Client: The site features an aspartate on a helix, with other acidic residues on one side and a hydrophobic patch on the other. The target is a Bacilli dihydrofolate synthase/folylpolyglutamate synthase, possibly just one domain, and the binder is a nanobody, numbered sequentially along its chain.

Target: MDGAHNPHAIKALLATLQERFADYRKEILFTCIKTKALEDMLDLLGAMPDTELTLTHFDDSRATDENVLEEAAKSRNLSYQGWQDFLEQKLTDKKEEKQTVRIVTGSLYFLSQVRAYLMERKNENGYTKD

Starting nanobody: QVQLQESGGGLVQAGGSLRLSCVASGRTASRRVDVWFRQAPGKERKFVAAIVSELTAYAESVKGRFTISRDNAKNTVHLQMNSLKPEDTAVYYCHSLDTRGRSDYWGKGTQVTVSS

Computed backbone of the complex, before any changes:
């Protein structure tokens, strides 16, 4: 189940953001598997109001090459950052971001790694949810 | 420098249709995102529709009724508005963004009034 190389997934995300989070600041962490639609997806996401887009790479043979994502970020003056570092920074600072919605998107394979990381982090730190 | 000029607004009865056009003049970037926004009196400017290449996105309130399209030969973006409602009454602005140069351009807006 992979919507990342399919522009239909981007259309659905944008519809959701405009419907449910129109008045929020959006912070998007994005990567995807290899696709010809990369530039169109990035350009459409970047044109949305009150949206900050950060690109990343994940470790999977299907993932878009790291240098391709870095160059796409550079050519668009977007941030490029390791996704674990991005998440740790936002998790330690999250209490003051009530007007902001953060979206991790681009590939189900990437989301699976993020979910596993967050569950392991929760178990390692020994907390239950607040 | 790019200049944007909207046309096609006006007064129309509920249920009717209008076609807005936004013509870009001047030197345009080879890759642009074109967006329509609207602003009702006393309200914030809101997203309506966007297009890059052939990828489109719409606000939920207009999905299925409005269609954005681009004519690259004429450097023109269109917004076909069908089944118009009084709540569609607004000034409609076109916006064009060069995503690589961070240059953005706005039109002056065109009034759309939908009578009940």
């Amino acid at each position: 189940m992979d919507g990342a190389h399919n522009p239909h997934a981007i259309k659905a995300l944008l519809a959701t953001l405009q419907e449910r989070f129109a008045d929020y600041r959006k912070e998007i962490l994005f990567t995807c598997i290899k696709t010809k639609a990369l530039e169109d997806m990035l350009d459409l996401l970047g044109a949305m109001p009150d949206t900050e887009l950060t690109l990343t790479h994940f470790d999977d043979s299907r993932a878009t090459d790291e240098n391709v994502l870095e160059e796409a970020a550079k050519s668009r003056n977007l941030s490029y950052q390791g996704w674990q570092d991005f998440l740790e920074q936002k998790l330690t600072d999250k209490k003051e971001e009530k007007q902001t919605v953060r979206i991790v998107t681009g590939s189900l394979y990437f989301l699976s790694q993020v979910r596993a990381y967050l569950m392991e982090r929760k178990n390692e730190n020994g907390y239950t949810k607040d | 420098q790019v200049q944007l000029q909207e046309s096609g607004g006006g007064l129309v009865q509920a249920g009717g249709s209008l076609r807005l056009s936004c013509v870009a003049s001047g030197r345009t970037a080879s890759r642009r995102v074109d967006v329509w926004f609207r602003q009702a009196p006393g309200k914030e400017r809101k997203f309506v529709a966007a297009i890059v290449s052939e990828l489109t996105a719409y606000a939920e309130s207009v999905k299925g009724r409005f269609t954005i399209s681009r004519d690259n030969a004429k450097n023109t973006v269109h917004l076909q508005m069908n089944s118009l409602k009084p709540e569609d009454t607004a000034v409609y602005y076109c916006h064009s963004l060069d995503t690589r140069g961070r240059s953005d351009y706005w039109g002056k807006g065109t009034q759309v009034t939908v009578s009940s």

Consultant: All the structures and outcomes here are computed, and none is an experimental measurement. That aspartate is the target's D43. At the start, the binder's R31 forms salt bridges with it and its neighbours E39 and D40, while the binder's V33, V52, L55 and L97 cover a stretch including the target's L44 and A47.

Client: How does G101→T affect recognition of the target?

Consultant: Predicted recognition improves, so this becomes the parent sequence. Neither residue at this CDR3 position touches the target steadily, and the binder's R102 loses its contact with the target's N77. The contacts don't explain the gain, though threonine may restrain a loop that glycine leaves flexible.

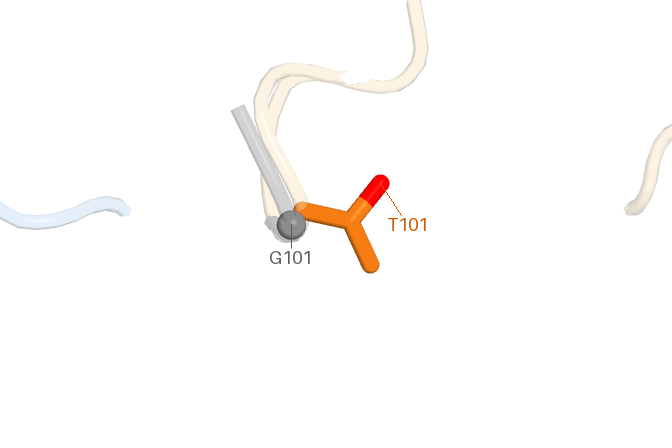
G101→T, with no target residue near enough to draw; close-ups show old side chains in gray, new ones in orange and target residues in blue. These views use one predicted model apiece and draw its polar contacts as dashes; the text goes by what most predictions agree on, which may be fewer bonds.

Client: Evaluate the effect of S53→D on affinity.

Consultant: Predicted affinity falls sharply, and the variant has no reliable docking. The serine in CDR2 only grazes the target's D40, so an aspartate probably brings two negative charges together.

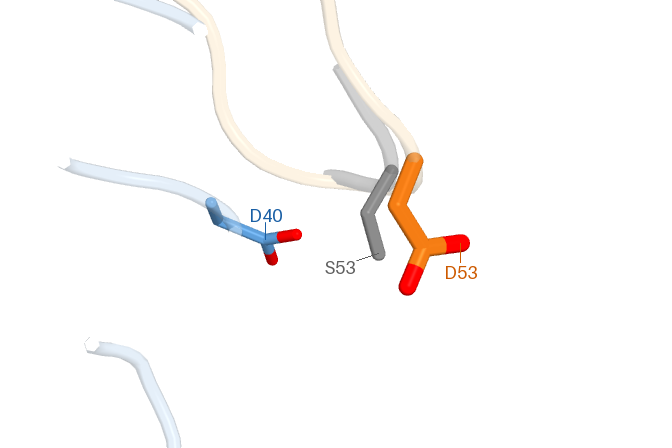
S53→D beside the target's D40.

Client: Tell me if L55→M + T99→V compromises binding.

Consultant: It doesn't; modelled binding strengthens, and both join the parent sequence. In CDR2, methionine keeps leucine's contacts with the target's K11, D40, M41 and L44 and also reaches P7. In CDR3, valine gives up threonine's hydrogen bond to the target's D43 but still rests against it. The binder's V35 and F47 gain contacts with the target's M48 and L14 respectively, and its T56 gains a backbone hydrogen bond to K11. Better packing may outweigh the lost hydrogen bond and a lost salt bridge from the binder's R100, but neither substitution can be credited alone.

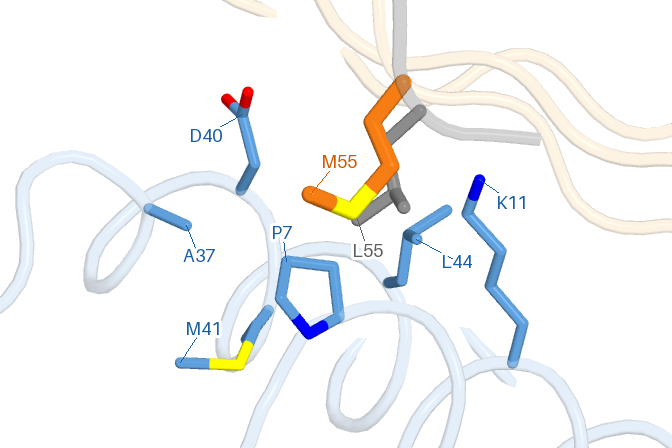
L55→M among the target's P7, K11, A37, D40, M41 and L44.

Client: What does R31→N do to recognition?

Consultant: Recognition suffers badly in the prediction, with no dependable pose. This CDR1 arginine forms salt bridges with the target's D40 and D43 and a hydrogen bond to the E39 backbone. Asparagine, short and neutral, presumably cannot serve that acidic cluster.

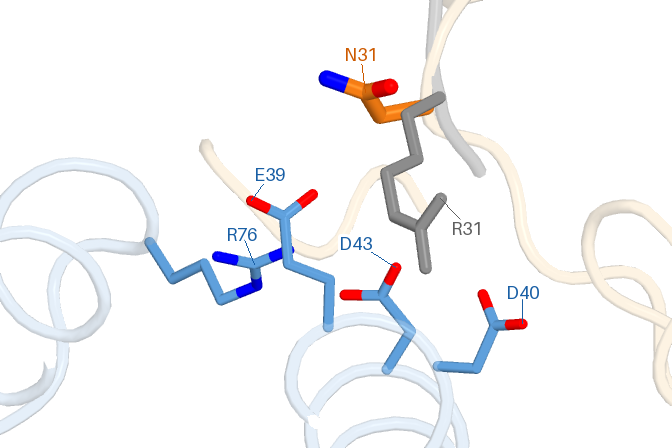
R31→N with the target's E39, D40, D43 and R76.

Client: What is the effect of T56→S + V99→A on affinity?

Consultant: Computed affinity decreases. Serine only brushes the target's K11, where threonine makes a backbone hydrogen bond, while alanine still touches the target's D43. Elsewhere some contacts appear, but those of the binder's V35 with M48 and F47 with L14 disappear. Trimming two branched side chains may loosen the fit, though their shares can't be separated.

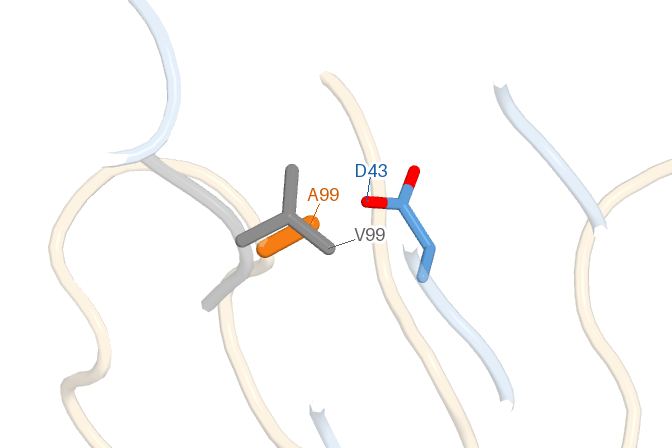
V99→A next to the target's D43.

Client: Does S53→T compromise binding?

Consultant: No, predicted binding is about the same, and the parent sequence keeps serine. Threonine makes a hydrogen bond to the target's D40, which serine hardly reaches. An exposed hydrogen bond often just replaces one to water, which may be why it adds nothing evident.

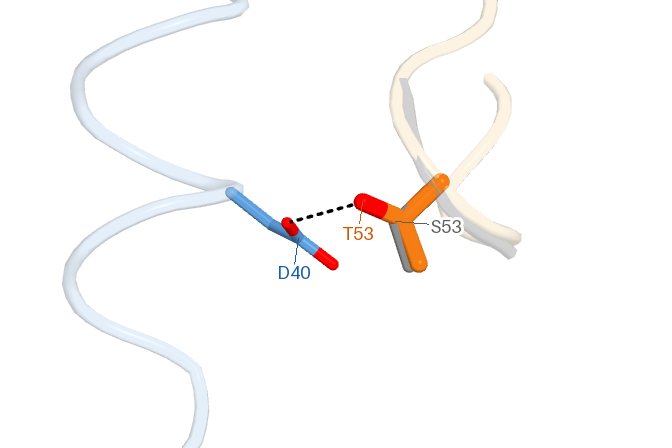
S53→T beside the target's D40.

Client: Help me understand how V99→Q affects recognition.

Consultant: Modelled recognition is far poorer, and no convincing complex emerges. Valine sits against the target's D43, as threonine and alanine can. Since threonine is polar too, glutamine's length is the likelier problem.

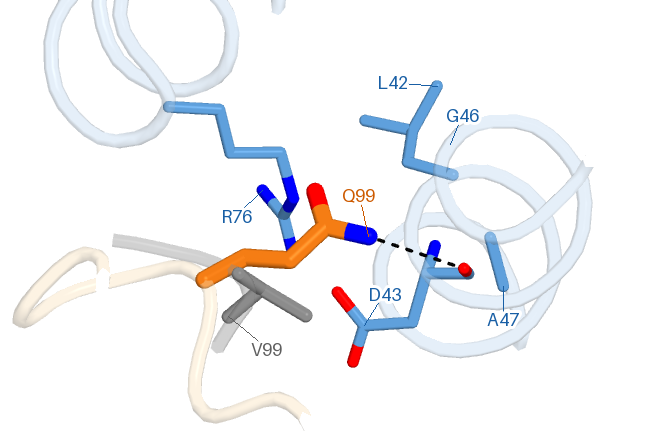
V99→Q with the target's L42, D43, G46, A47 and R76.

Client: Evaluate A50→N for affinity.

Consultant: Expected affinity drops steeply, with no trustworthy docking. This CDR2 alanine lightly touches the target's L44 and M48. Asparagine probably pushes a larger, polar group into a hydrophobic space that offers it few hydrogen-bond partners.

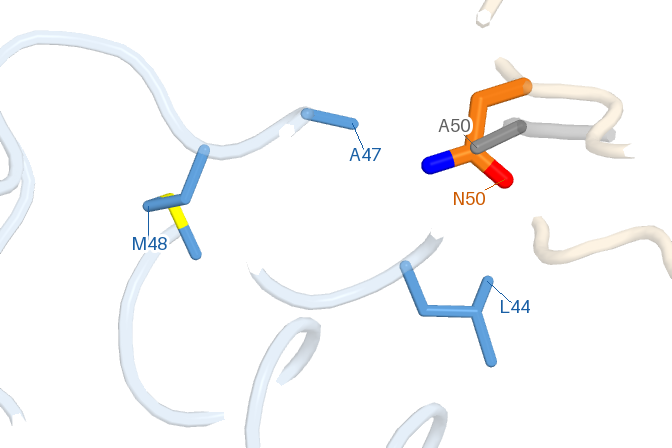
A50→N facing the target's L44, A47 and M48.

Client: Tell me whether R31→M + R102→Y compromises binding.

Consultant: Yes, severely in the prediction, which finds no settled pose. Methionine cannot make the salt bridges of the binder's R31. In the parent sequence, CDR3's R102 hydrogen-bonds to the backbone of the target's G46 and R76 and lies against N77 and L78, an arrangement tyrosine is unlikely to reproduce. Either loss could be responsible.

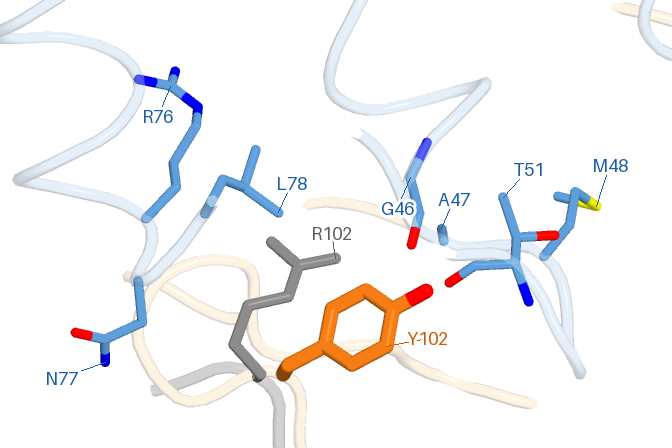
R102→Y, with the variant laid onto the parent sequence's pose, near the target's G46, A47, R76, N77 and L78.

Client: How does T101→G affect recognition?

Consultant: Predicted recognition suffers greatly. Threonine only skims the target's N77, and glycine has no steady contact. Yet the binder's V35, F47 and T56 lose their contacts with the target's M48, L14 and K11. This reversal fits the idea that threonine works indirectly, by shaping CDR3.

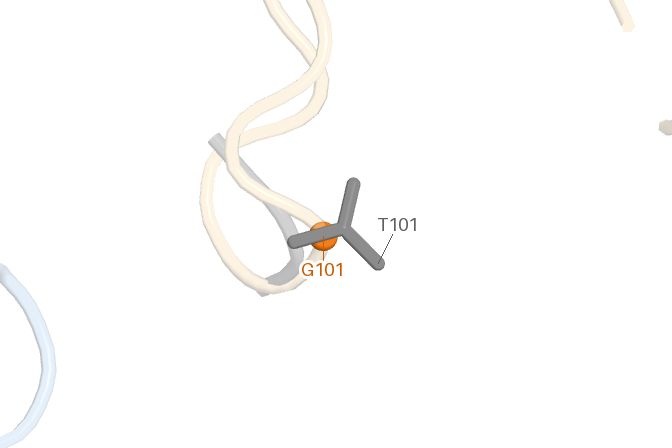
T101→G, with the old binder laid onto the new pose and no target residue near enough to draw.

Client: What happens to affinity with I51→W?

Consultant: It decreases in the model. This CDR2 isoleucine just reaches the target's L44, and tryptophan makes no lasting contact. Other contacts shift, with the binder's R31 losing its hydrogen bond to the E39 backbone and M55 losing the target's M41. The bulky ring may disturb how CDR2 sits.

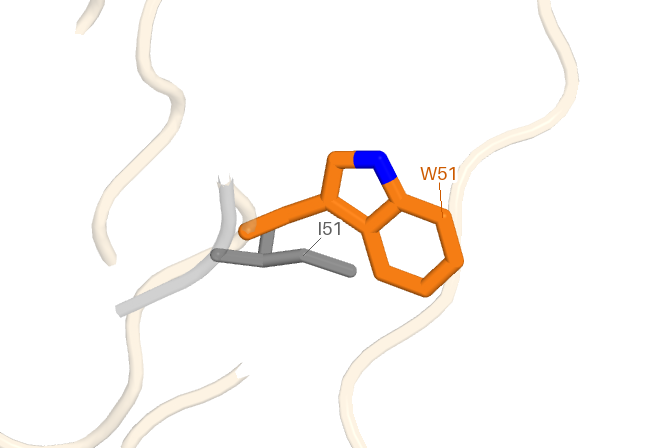
I51→W, with no target residue near enough to draw.

Client: Is binding compromised by R31→P + R102→G?

Consultant: Yes, predicted binding is much weaker, without a credible pose. Neither replacement can supply the arginines' bonds, to the target's acidic cluster from position 31 or to the G46 and R76 backbone from position 102. Both may also alter loop shape, so the cause can't be narrowed down.

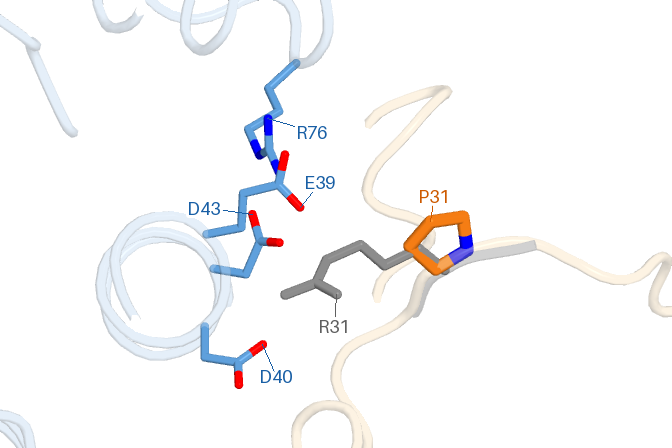
R31→P, with the variant laid onto the parent sequence's pose, by the target's E39, D40, D43 and R76.

Client: What does L97→Y + R102→Y mean for recognition?

Consultant: Computed recognition deteriorates sharply, and the docking is uncertain. CDR3's L97 rests on the target's A47, where tyrosine may be too large, and the backbone hydrogen bonds made by the binder's R102 are presumably lost. This round keeps R31, but still doesn't isolate position 102.

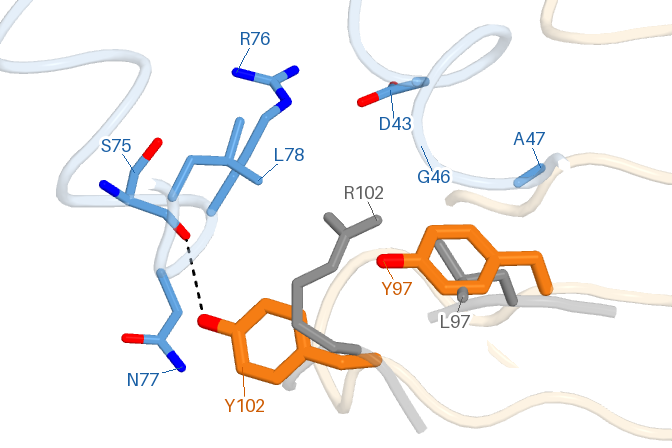
L97→Y + R102→Y with the target's D43, G46, A47, S75, R76, N77 and L78.

Client: Evaluate the effect of V52→F + H95→E on affinity.

Consultant: Predicted affinity plunges, with no reliable complex. CDR2's V52 fits against the target's D40 and L44, and CDR3's H95 grazes A47. Phenylalanine could crowd the helix, or glutamate could put an unwelcome charge beside the hydrophobic patch.

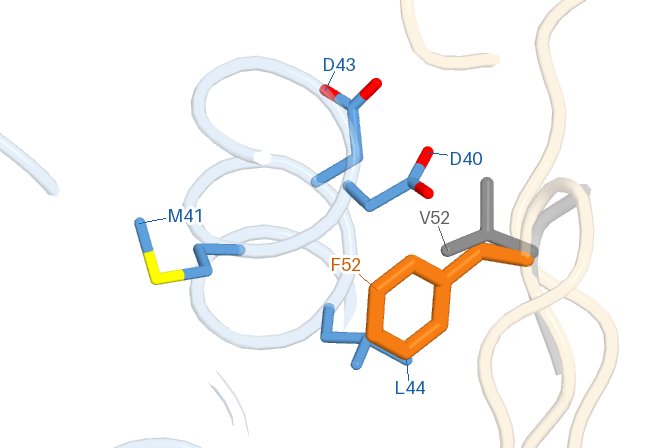
V52→F, with the variant laid onto the parent sequence's pose, against the target's D40, M41, D43 and L44.

Client: Tell me if A57→P compromises binding.

Consultant: Yes, heavily according to the model, which gives no firm pose. The alanine touches the target's K11, next to the backbone hydrogen bond from the binder's T56. Proline lacks an amide hydrogen and restricts the backbone, so it may distort this end of CDR2.

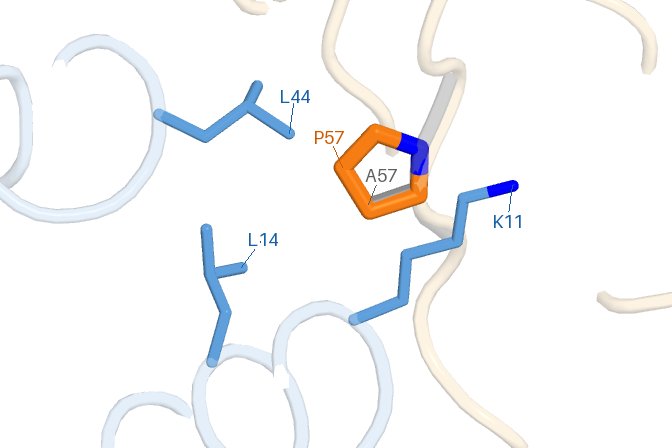
A57→P, with the variant laid onto the parent sequence's pose, near the target's K11, L14 and L44.

Client: How is recognition affected by M55→Y?

Consultant: It is predicted to suffer badly, with no convincing docking. Methionine nestles among the target's P7, K11, D40, M41 and L44. Leucine also fits there, so the pocket seems to suit an aliphatic chain better than a broad, rigid ring.

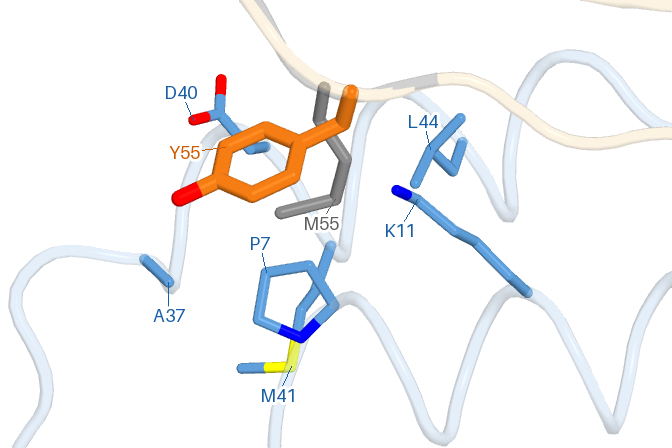
M55→Y among the target's P7, K11, A37, D40, M41 and L44.

Client: What is the effect of D104→H on affinity?

Consultant: Predicted affinity increases, and histidine enters the parent sequence. The CDR3 aspartate has no steady target contact, whereas histidine lies against the target's P49. The binder's framework also gains contacts, F37 with M48 and E44 with D23, although the latter pairs like charges. A ring against proline, together with the removal of a negative charge, plausibly explains the gain.

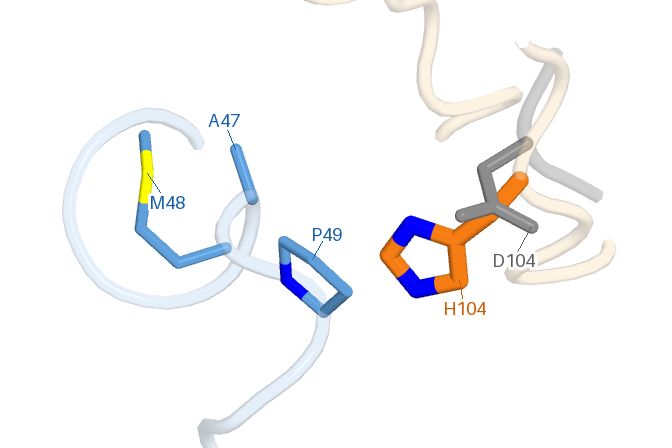
D104→H beside the target's A47, M48 and P49.

Client: Does V35→L + V52→H compromise binding?

Consultant: Yes, modelled binding is far weaker. In CDR1, leucine touches the target's A47 instead of valine's partner M48. Histidine keeps the contacts with the target's D40 and L44 and adds a hydrogen bond to D43. However, the binder's F37 loses M48, and its R31 trades the E39 backbone hydrogen bond for a salt bridge. One or both larger side chains may shift the binder out of its close fit.

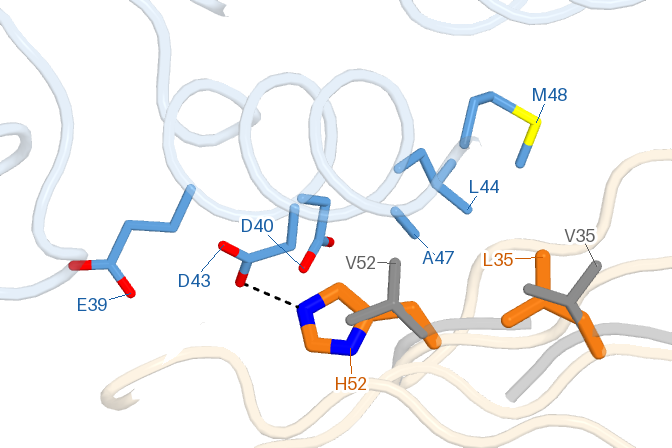
V35→L + V52→H with the target's E39, D40, D43, L44, A47 and M48.

Client: Which design comes out best overall?

Consultant: The one carrying L55→M + T99→V + G101→T + D104→H. Its predicted binding is far better than the starting nanobody's, and its interface is modelled with confidence.

Final nanobody: QVQLQESGGGLVQAGGSLRLSCVASGRTASRRVDVWFRQAPGKERKFVAAIVSEMTAYAESVKGRFTISRDNAKNTVHLQMNSLKPEDTAVYYCHSLDVRTRSHYWGKGTQVTVSS

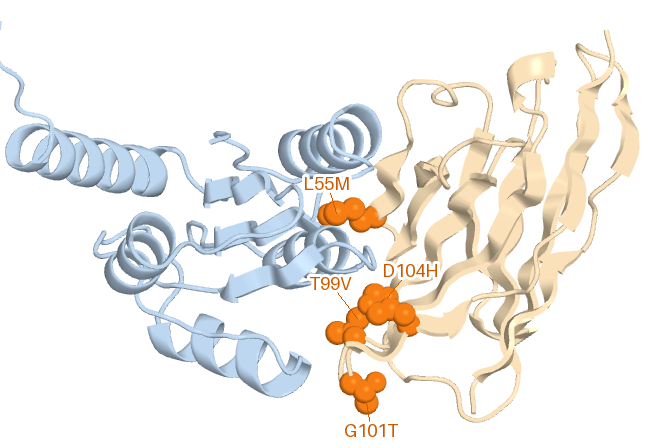
The final complex, with the target pale blue, the binder pale orange and side chains that differ from the start as orange spheres.

Client: So what does this target want from a binder?

Consultant: The predictions favor arginine at binder position 31 to meet the target's E39, D40 and D43, and a small, neutral residue at 53. They favor aliphatic packing along the target's helices: methionine at 55 between P7, K11 and L44, valine at 52, and a compact residue such as valine at 99 against D43. Around the target's M48 and P49, they favor the binder's V35, F37 and F47, with histidine at 104. Threonine is preferred to glycine at 101, despite making little contact. Arginine at 102 looks worth keeping for its hydrogen bonds to the target's backbone, though it is never changed alone.

They disfavor an acid near the target's D40, asparagine at binder position 50, proline at 57, glutamine at 99 and large rings at 51 or 55. Paired substitutions also cast doubt on extra bulk at 35, 52 and 97. On this surface, a close fit appears to matter more than an extra hydrogen bond.